Interviewer: What surface does this nanobody cover?

Designer: Mostly beta strands of a cupin domain protein from Actinomycetes, annotated as (S)-ureidoglycine aminohydrolase, where acidic side chains border a hydrophobic patch. All structures and binding effects here come from computation, not measurement.

Interviewer: The target is: MSDRLLSPDVLAHDLAPLTTLGDAEVGLWGMEPGVDHDTEADEVFVVLAGRGTVEFEDGEVVDLAPGVAVRLRAGERTTWTVTERLRKVYVAR

The starting binder is: QVQLVESGGGLVQAGGSLRLSCAASGFTFSINTMAWYRQAPGKEREWVAAIRSSGSKTKYADSVKGRFTISRDNAKNTVYLQMNSLKPEDTAVYYCYVLYEEQYWGQGTQVTVSA

The two are predicted to dock like this:
Amino acid sequence: MSDRLLSPDVLAHDLAPLTTLGDAEVGLWGMEPGVDHDTEADEVFVVLAGRGTVEFEDGEVVDLAPGVAVRLRAGERTTWTVTERLRKVYVAR
Amino acid sequence: QVQLVESGGGLVQAGGSLRLSCAASGFTFSINTMAWYRQAPGKEREWVAAIRSSGSKTKYADSVKGRFTISRDNAKNTVYLQMNSLKPEDTAVYYCYVLYEEQYWGQGTQVTVSA
Repeated sequence: MSDRLLSPDVLAHDLAPLTTLGDAEVGLWGMEPGVDHDTEADEVFVVLAGRGTVEFEDGEVVDLAPGVAVRLRAGERTTWTVTERLRKVYVAR
Repeated sequence: QVQLVESGGGLVQAGGSLRLSCAASGFTFSINTMAWYRQAPGKEREWVAAIRSSGSKTKYADSVKGRFTISRDNAKNTVYLQMNSLKPEDTAVYYCYVLYEEQYWGQGTQVTVSA
């Protein structure tokens, strides 16, 4: 198997670290419908599938849909409301 | 070099508890997802639980949900698996796992749950 191919289908799995690139992890993370509360790492993610919102402590709400990219900073507390099963690729440090 | 060293396994009666530890070195622990897998005799190795770098994002196999808790202490480069309400079906060698440039596994720690 070529070390260039990290996944033949990123939507096939709900959880997969894919690679480490320098000091960052690239991986896949899914979220089921419902409400979750998290404390974030230093991260960028791109939504691959699903729908929802993420709300930040300052009251900002970002709508999530395929193609949306979001920057998260370490220590941010967030509230996630997922209405369609969410799948995303992340780069986090 | 990457090293993962599990400890905390042993023999316990059904309904009991054990806490596994995995000491990690040789990589930047604080950024990587850490996971536990287990392998029972005659079976394929199966995923048990995973925890993202922040420690707040976790996932569990259905067979252990509500009984096992994964946690991490980034200051100590250690990941833990608290196993409660143990069943004979939990008997296995438990492995710590990280993907850092390539896959790394610990040597494993044996957990035996007697009826």

Numbering is sequential along each chain. Each step makes substitutions in the parent, the best binder so far. If I introduce Thr33 to Lys and Lys59 to Leu, does binding go down?

Designer: Yes, it is predicted to drop sharply, with no reliable pose. In CDR1, Thr33 hydrogen-bonds to target Glu25 and Tyr90. In CDR2, Lys59 pairs with target Asp14, lies against Leu15 and Trp29, and bonds to Gly30's backbone. Leucine cannot make those polar links, though either substitution could be responsible.

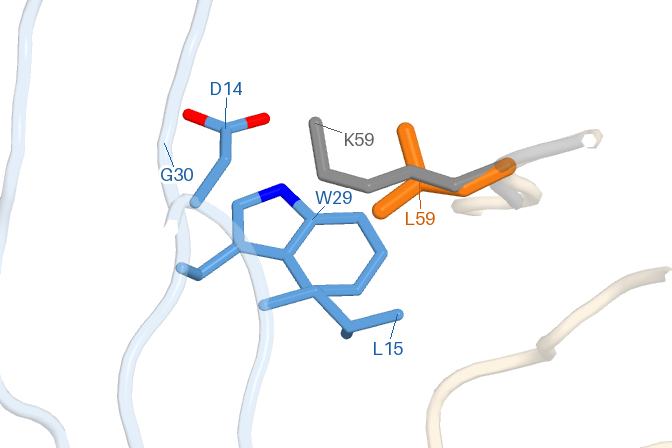
Lys59 to Leu overlaid on the parent's pose near target Asp14 and Trp29, with the old side chain gray, the new orange and the target blue. Only one of the repeated predictions is pictured each time, with dashes for its possible hydrogen bonds; the text follows the consensus of the predictions, so the two can differ.

Interviewer: Imagine Asn32 to Phe with Ser53 to Tyr. How does affinity compare?

Designer: Predicted affinity is lower. Phe32 trades a hydrogen bond to target Thr20 for packing, while Tyr53 in CDR2 gains bonds to target Glu40 and Glu43. Binder Ile31 loses target Asp23 and Ala24, so the rings may displace their neighbours.

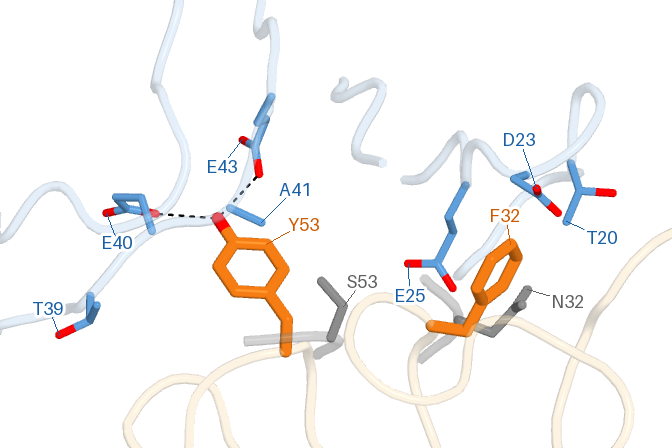
Asn32 to Phe and Ser53 to Tyr near target Thr20, Glu40 and Glu43.

Interviewer: After Thr33 to Arg and Lys59 to Phe, does it attach better?

Designer: No, far less well in the model, which finds no dependable pose. Arginine may be too long for threonine's place against target Pro17, and phenylalanine cannot form Lys59's salt bridge.

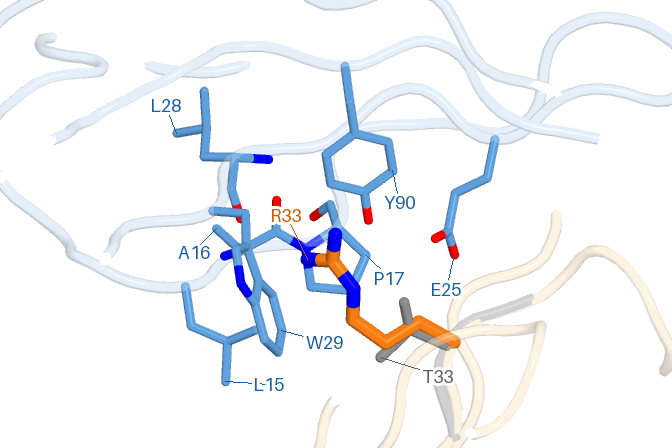
Thr33 to Arg overlaid on the parent's pose near target Pro17, Glu25 and Tyr90.

Interviewer: Does binding fall with Ile31 to Leu and Glu101 to Gly?

Designer: Yes, the prediction is weaker. Leu31 keeps target Asp23 and Arg93 but loses Ala24. Gly101 in CDR3 gains a backbone bond to target Thr20, while binder Asn32 and Tyr100 lose their hold on it.

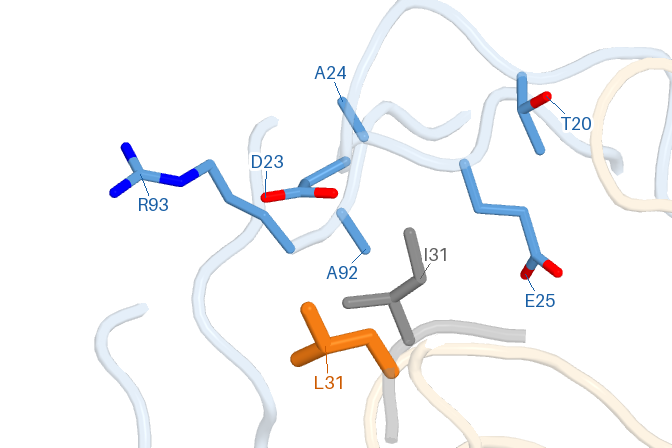
Ile31 to Leu near target Asp23, Ala24 and Arg93.

Interviewer: How would a version with Arg52 to Glu and Lys59 to Trp compare?

Designer: Its expected affinity is much lower, and its placement uncertain. Arg52 in CDR2 rests on target Trp29 and Tyr90 and forms a salt bridge with Glu43. Glutamate would probably repel that partner, and tryptophan removes another positive charge.

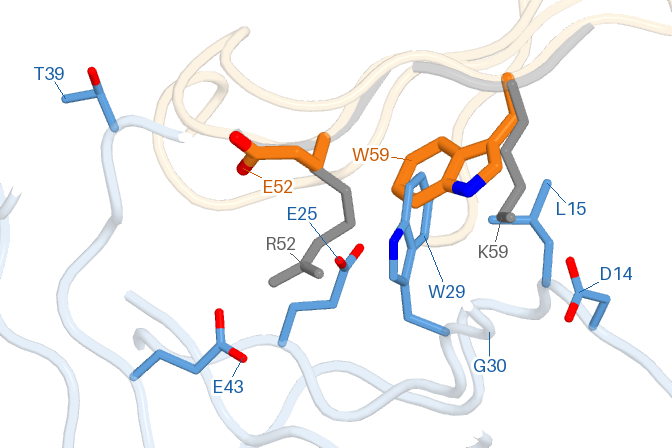
Arg52 to Glu and Lys59 to Trp overlaid on the parent's pose near target Glu43, Trp29 and Asp14.

Interviewer: Do Thr33 to Phe and Lys57 to Leu improve attachment?

Designer: No, it is predicted to be far worse, without a trustworthy pose. Phenylalanine lacks Thr33's hydroxyl, and leucine cannot replace the salt bridges from Lys57 in CDR2 to target Asp38 and Glu40.

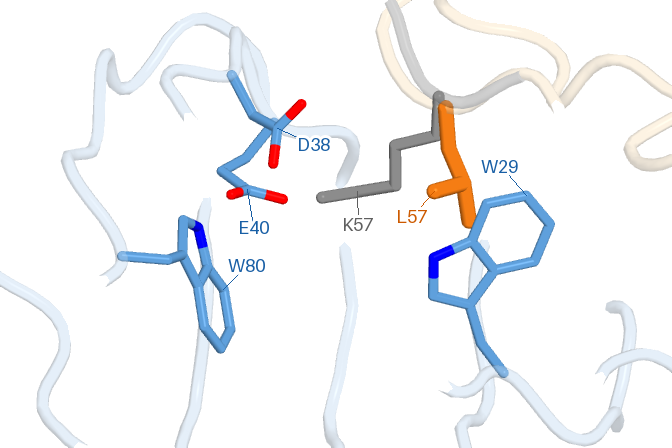
Lys57 to Leu overlaid on the parent's pose near target Trp29, Asp38 and Glu40.

Interviewer: If I introduce Arg52 to Ile and Ser56 to Thr, does binding drop?

Designer: Yes, steeply in the model, with no settled pose. Threonine retains a hydroxyl like the one Ser56 offers to target Thr39's backbone, so I suspect the loss of Arg52's charge and reach.

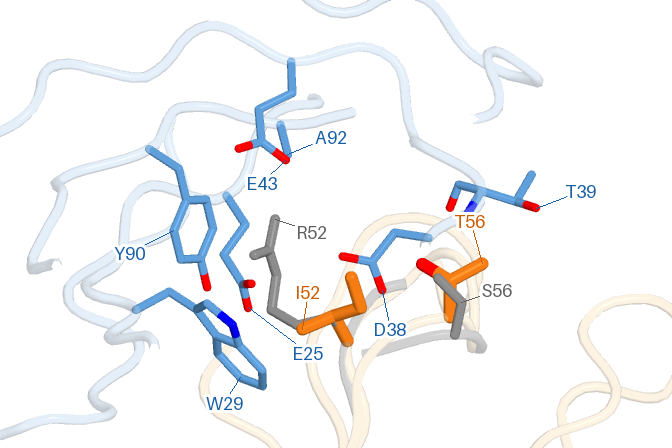
Arg52 to Ile and Ser56 to Thr overlaid on the parent's pose near target Glu43 and Thr39.

Interviewer: Picture Arg52 to Lys with Leu99 to Ile. What happens to affinity?

Designer: Computed affinity is much lower. Lys52 keeps arginine's partners, and Ile99 in CDR3 still meets target Pro17 and Leu18. Lys52 sits near the like charge of target Lys88, but the contacts hardly explain so large a loss.

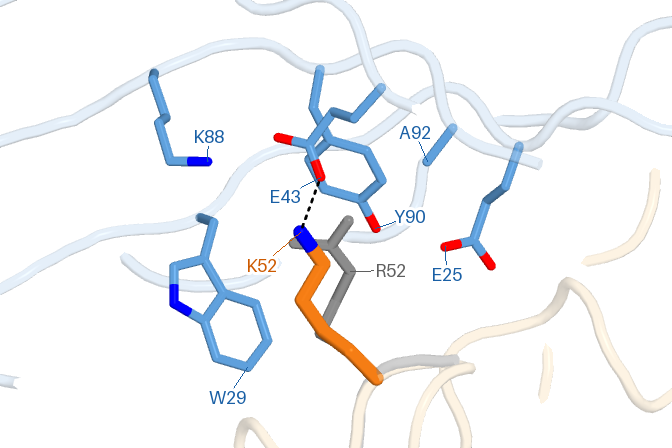
Arg52 to Lys near target Glu43, Lys88 and Tyr90.

Interviewer: Is attachment better after Thr33 to Gly and Arg52 to Asn?

Designer: No, the prediction is far poorer, with no convincing pose. Glycine has no side chain to offer target Glu25, and asparagine is short and neutral where arginine reaches target Glu43.

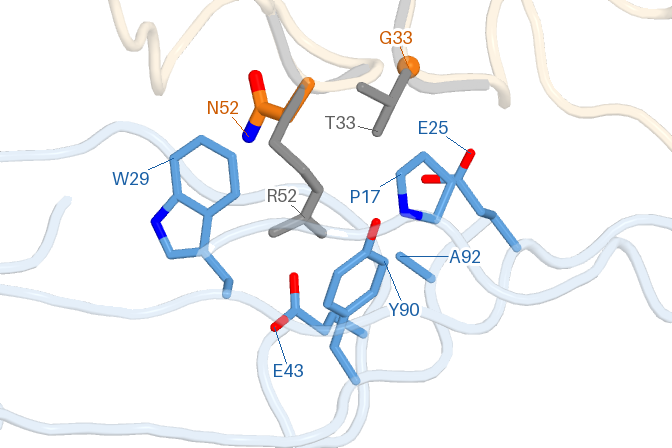
Thr33 to Gly and Arg52 to Asn overlaid on the parent's pose near target Glu25 and Glu43.

Interviewer: Does binding go down with Asn32 to Arg and Ser56 to Thr?

Designer: No, predicted binding goes up, and this becomes the parent. Arg32 gives up the bond to target Thr20 and reaches the loop backbone at Gly22 and Asp23. Thr56 keeps the bond to target Thr39 and adds one to Asp38, with some packing. Binder Glu101 also gains a backbone bond to target Thr20, so the credit cannot be assigned.

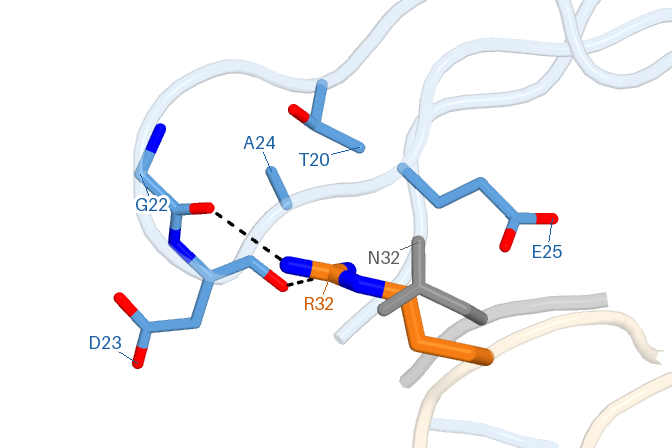
Asn32 to Arg near target Thr20, Gly22 and Asp23.

Interviewer: Imagine that parent with Gly55 to Ser and Tyr100 to Asp. How does it compare?

Designer: Modelled affinity is higher, and both carry forward. Position 55 in CDR2 has no lasting target contact either way, and position 100 only grazes target Thr20. The contacts don't explain the gain.

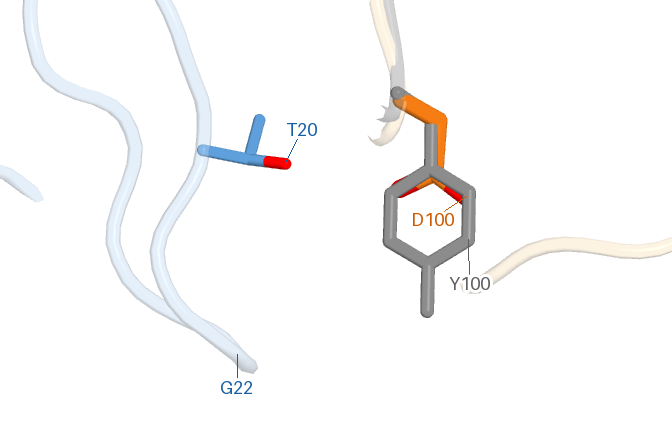
Tyr100 to Asp near target Thr20 and Gly22.

Interviewer: Does it attach better after Arg52 to Gly and Leu99 to Asn?

Designer: No, far less well by prediction, and the pose is unresolved. Glycine removes the salt bridge to target Glu43, while asparagine puts a polar group where leucine covers target Pro17, Leu18 and Thr19.

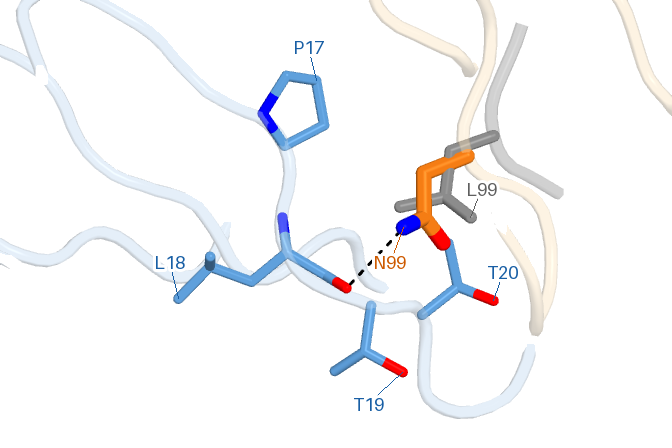
Leu99 to Asn near target Pro17, Leu18 and Thr19.

Interviewer: If I introduce Ser54 to Gly and Leu99 to Val, does binding fall?

Designer: Yes, it is expected to. Gly54 in CDR2 loses serine's bond to the backbone of target Thr39. The shorter Val99 keeps target Pro17 and Thr19 but no longer reaches Leu18.

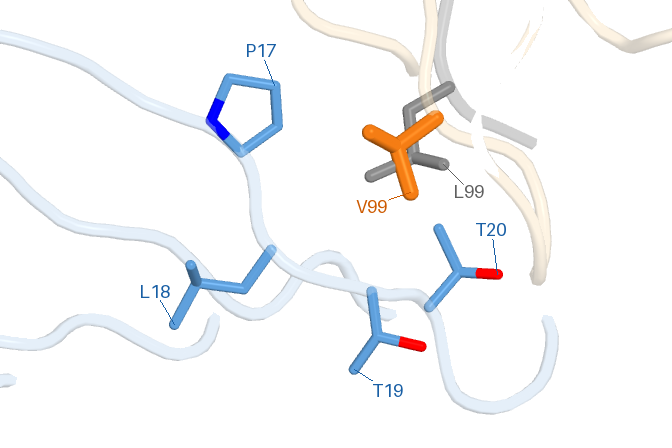
Leu99 to Val near target Pro17, Leu18 and Thr19.

Interviewer: What about the affinity of a version with Leu99 to Asn and Asp100 to Ser?

Designer: It is predicted to be much lower. Asn99 bonds to the backbone of target Leu18 but gives up leucine's packing. Position 100 remains peripheral, so the lost hydrophobic contact is the likelier cause.

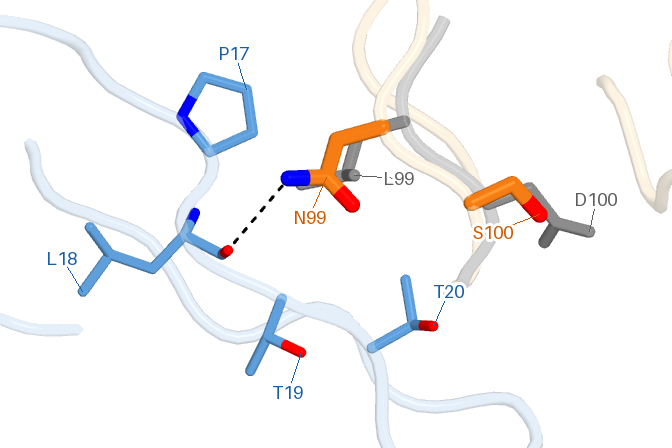
Leu99 to Asn and Asp100 to Ser near target Leu18 and Thr20.

Interviewer: Do Arg32 to Val and Ser54 to Thr help it attach?

Designer: No, it attaches less well in the model. Valine cannot make arginine's bonds to the backbone of target Gly22 and Asp23. Thr54 leans on target Ala41 instead of bonding to Thr39.

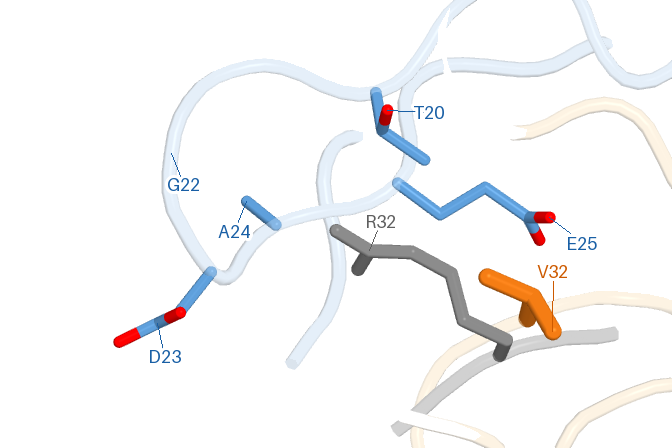
Arg32 to Val near target Thr20, Gly22 and Asp23.

Interviewer: Does binding drop with Ile31 to Leu and Arg32 to Phe?

Designer: Yes, the computed drop is large. Leu31 only brushes target Asp23 and Arg93, where isoleucine packs. Phe32 stays against target Thr20 but loses the backbone bonds, so both positions appear to loosen.

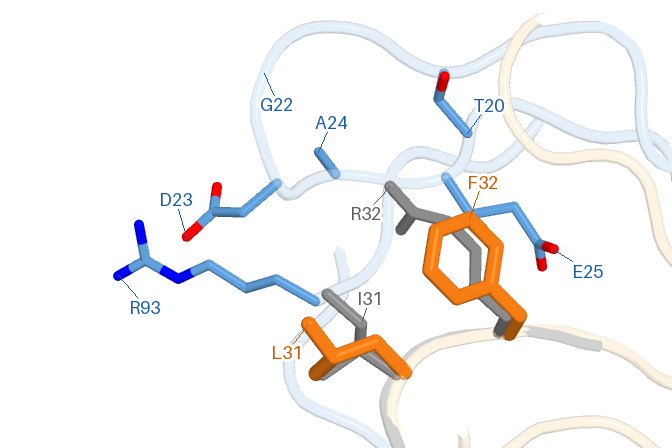
Ile31 to Leu and Arg32 to Phe near target Thr20, Asp23 and Arg93.

Interviewer: Suppose the only differences are Arg32 to Tyr and Lys59 to Leu. How does affinity compare?

Designer: It is far lower in the prediction. Tyr32 makes no lasting contact. Leu59 still touches target Trp29 but loses Asp14, Leu15 and the bond to Gly30. Contacts shift elsewhere too, including a new salt bridge from binder Asp62 to target Arg85, suggesting the binder has moved.

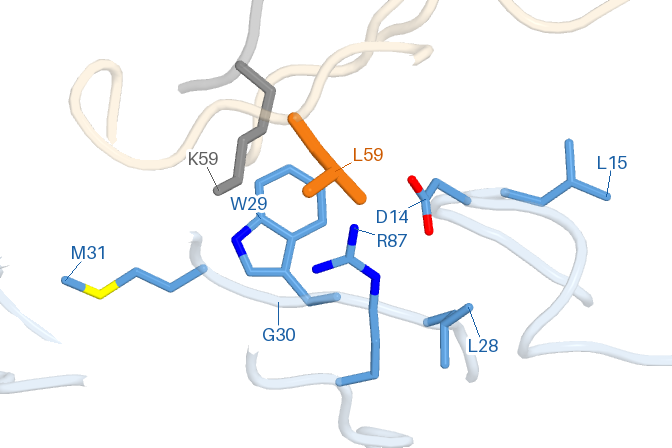
Lys59 to Leu near target Asp14, Leu15, Trp29 and Gly30.

Interviewer: After Ala50 to Gly and Glu101 to Gly, does it attach better?

Designer: Yes, it is predicted to, and both are kept. Gly50 in CDR2 largely releases target Leu15, which binder Thr33 now contacts. Gly101 preserves the backbone bond to target Thr20. Shedding a negative charge near an acidic surface might help, but the same substitution accompanied a loss alongside Leu31, so its role is uncertain.

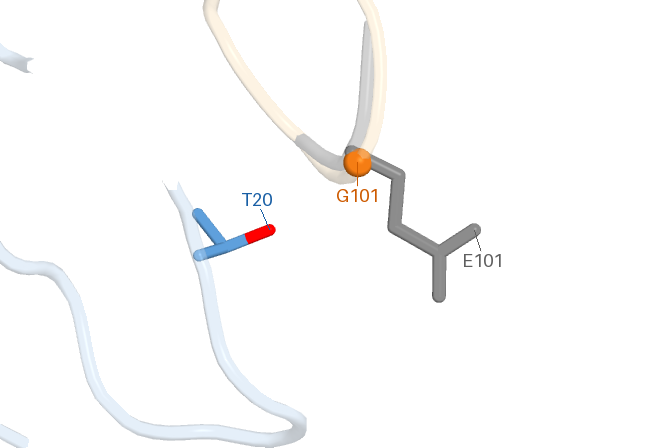
Glu101 to Gly beside target Thr20.

Interviewer: Which design is best overall?

Designer: That last one, predicted to bind far better than the start, with a confidently modelled interface. It carries Asn32 to Arg, Ala50 to Gly, Gly55 to Ser, Ser56 to Thr, Tyr100 to Asp and Glu101 to Gly.

Its sequence is: QVQLVESGGGLVQAGGSLRLSCAASGFTFSIRTMAWYRQAPGKEREWVAGIRSSSTKTKYADSVKGRFTISRDNAKNTVYLQMNSLKPEDTAVYYCYVLDGEQYWGQGTQVTVSA

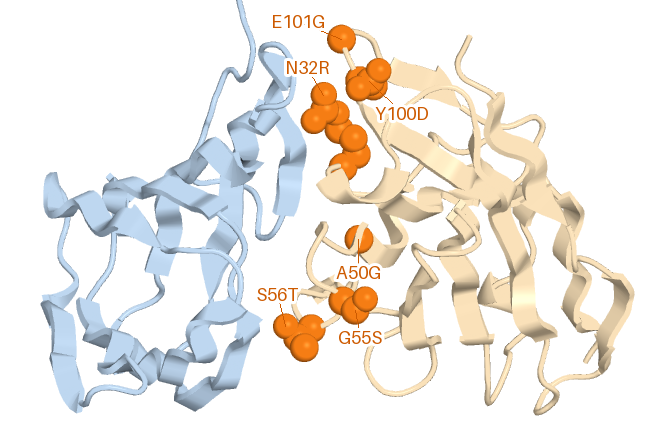
The final complex, with the target pale blue, the binder pale orange and side chains that differ from the start as orange spheres.

Interviewer: What does this target want from a binder?

Designer: The predictions favor long, positive side chains in CDR2: Arg52 and Lys57 for target Glu43 and Glu40, and Lys59 beside Asp14, all lying against Trp29. They favor Ser54 for the backbone of target Thr39. In CDR1 they favor Ile31 against target Asp23 and Arg93, Arg32 for the loop backbone, and the small, polar Thr33 for Glu25. In CDR3 they favor Leu99 across target Pro17 to Thr19, and a backbone bond from position 101 to Thr20.

Substitutions came in pairs, so individual roles remain inferences. Still, the predictions argue against bulk at 33, rings at 32, hydrophobic replacements for the two lysines, and even conservative swaps at Arg52 or Leu99.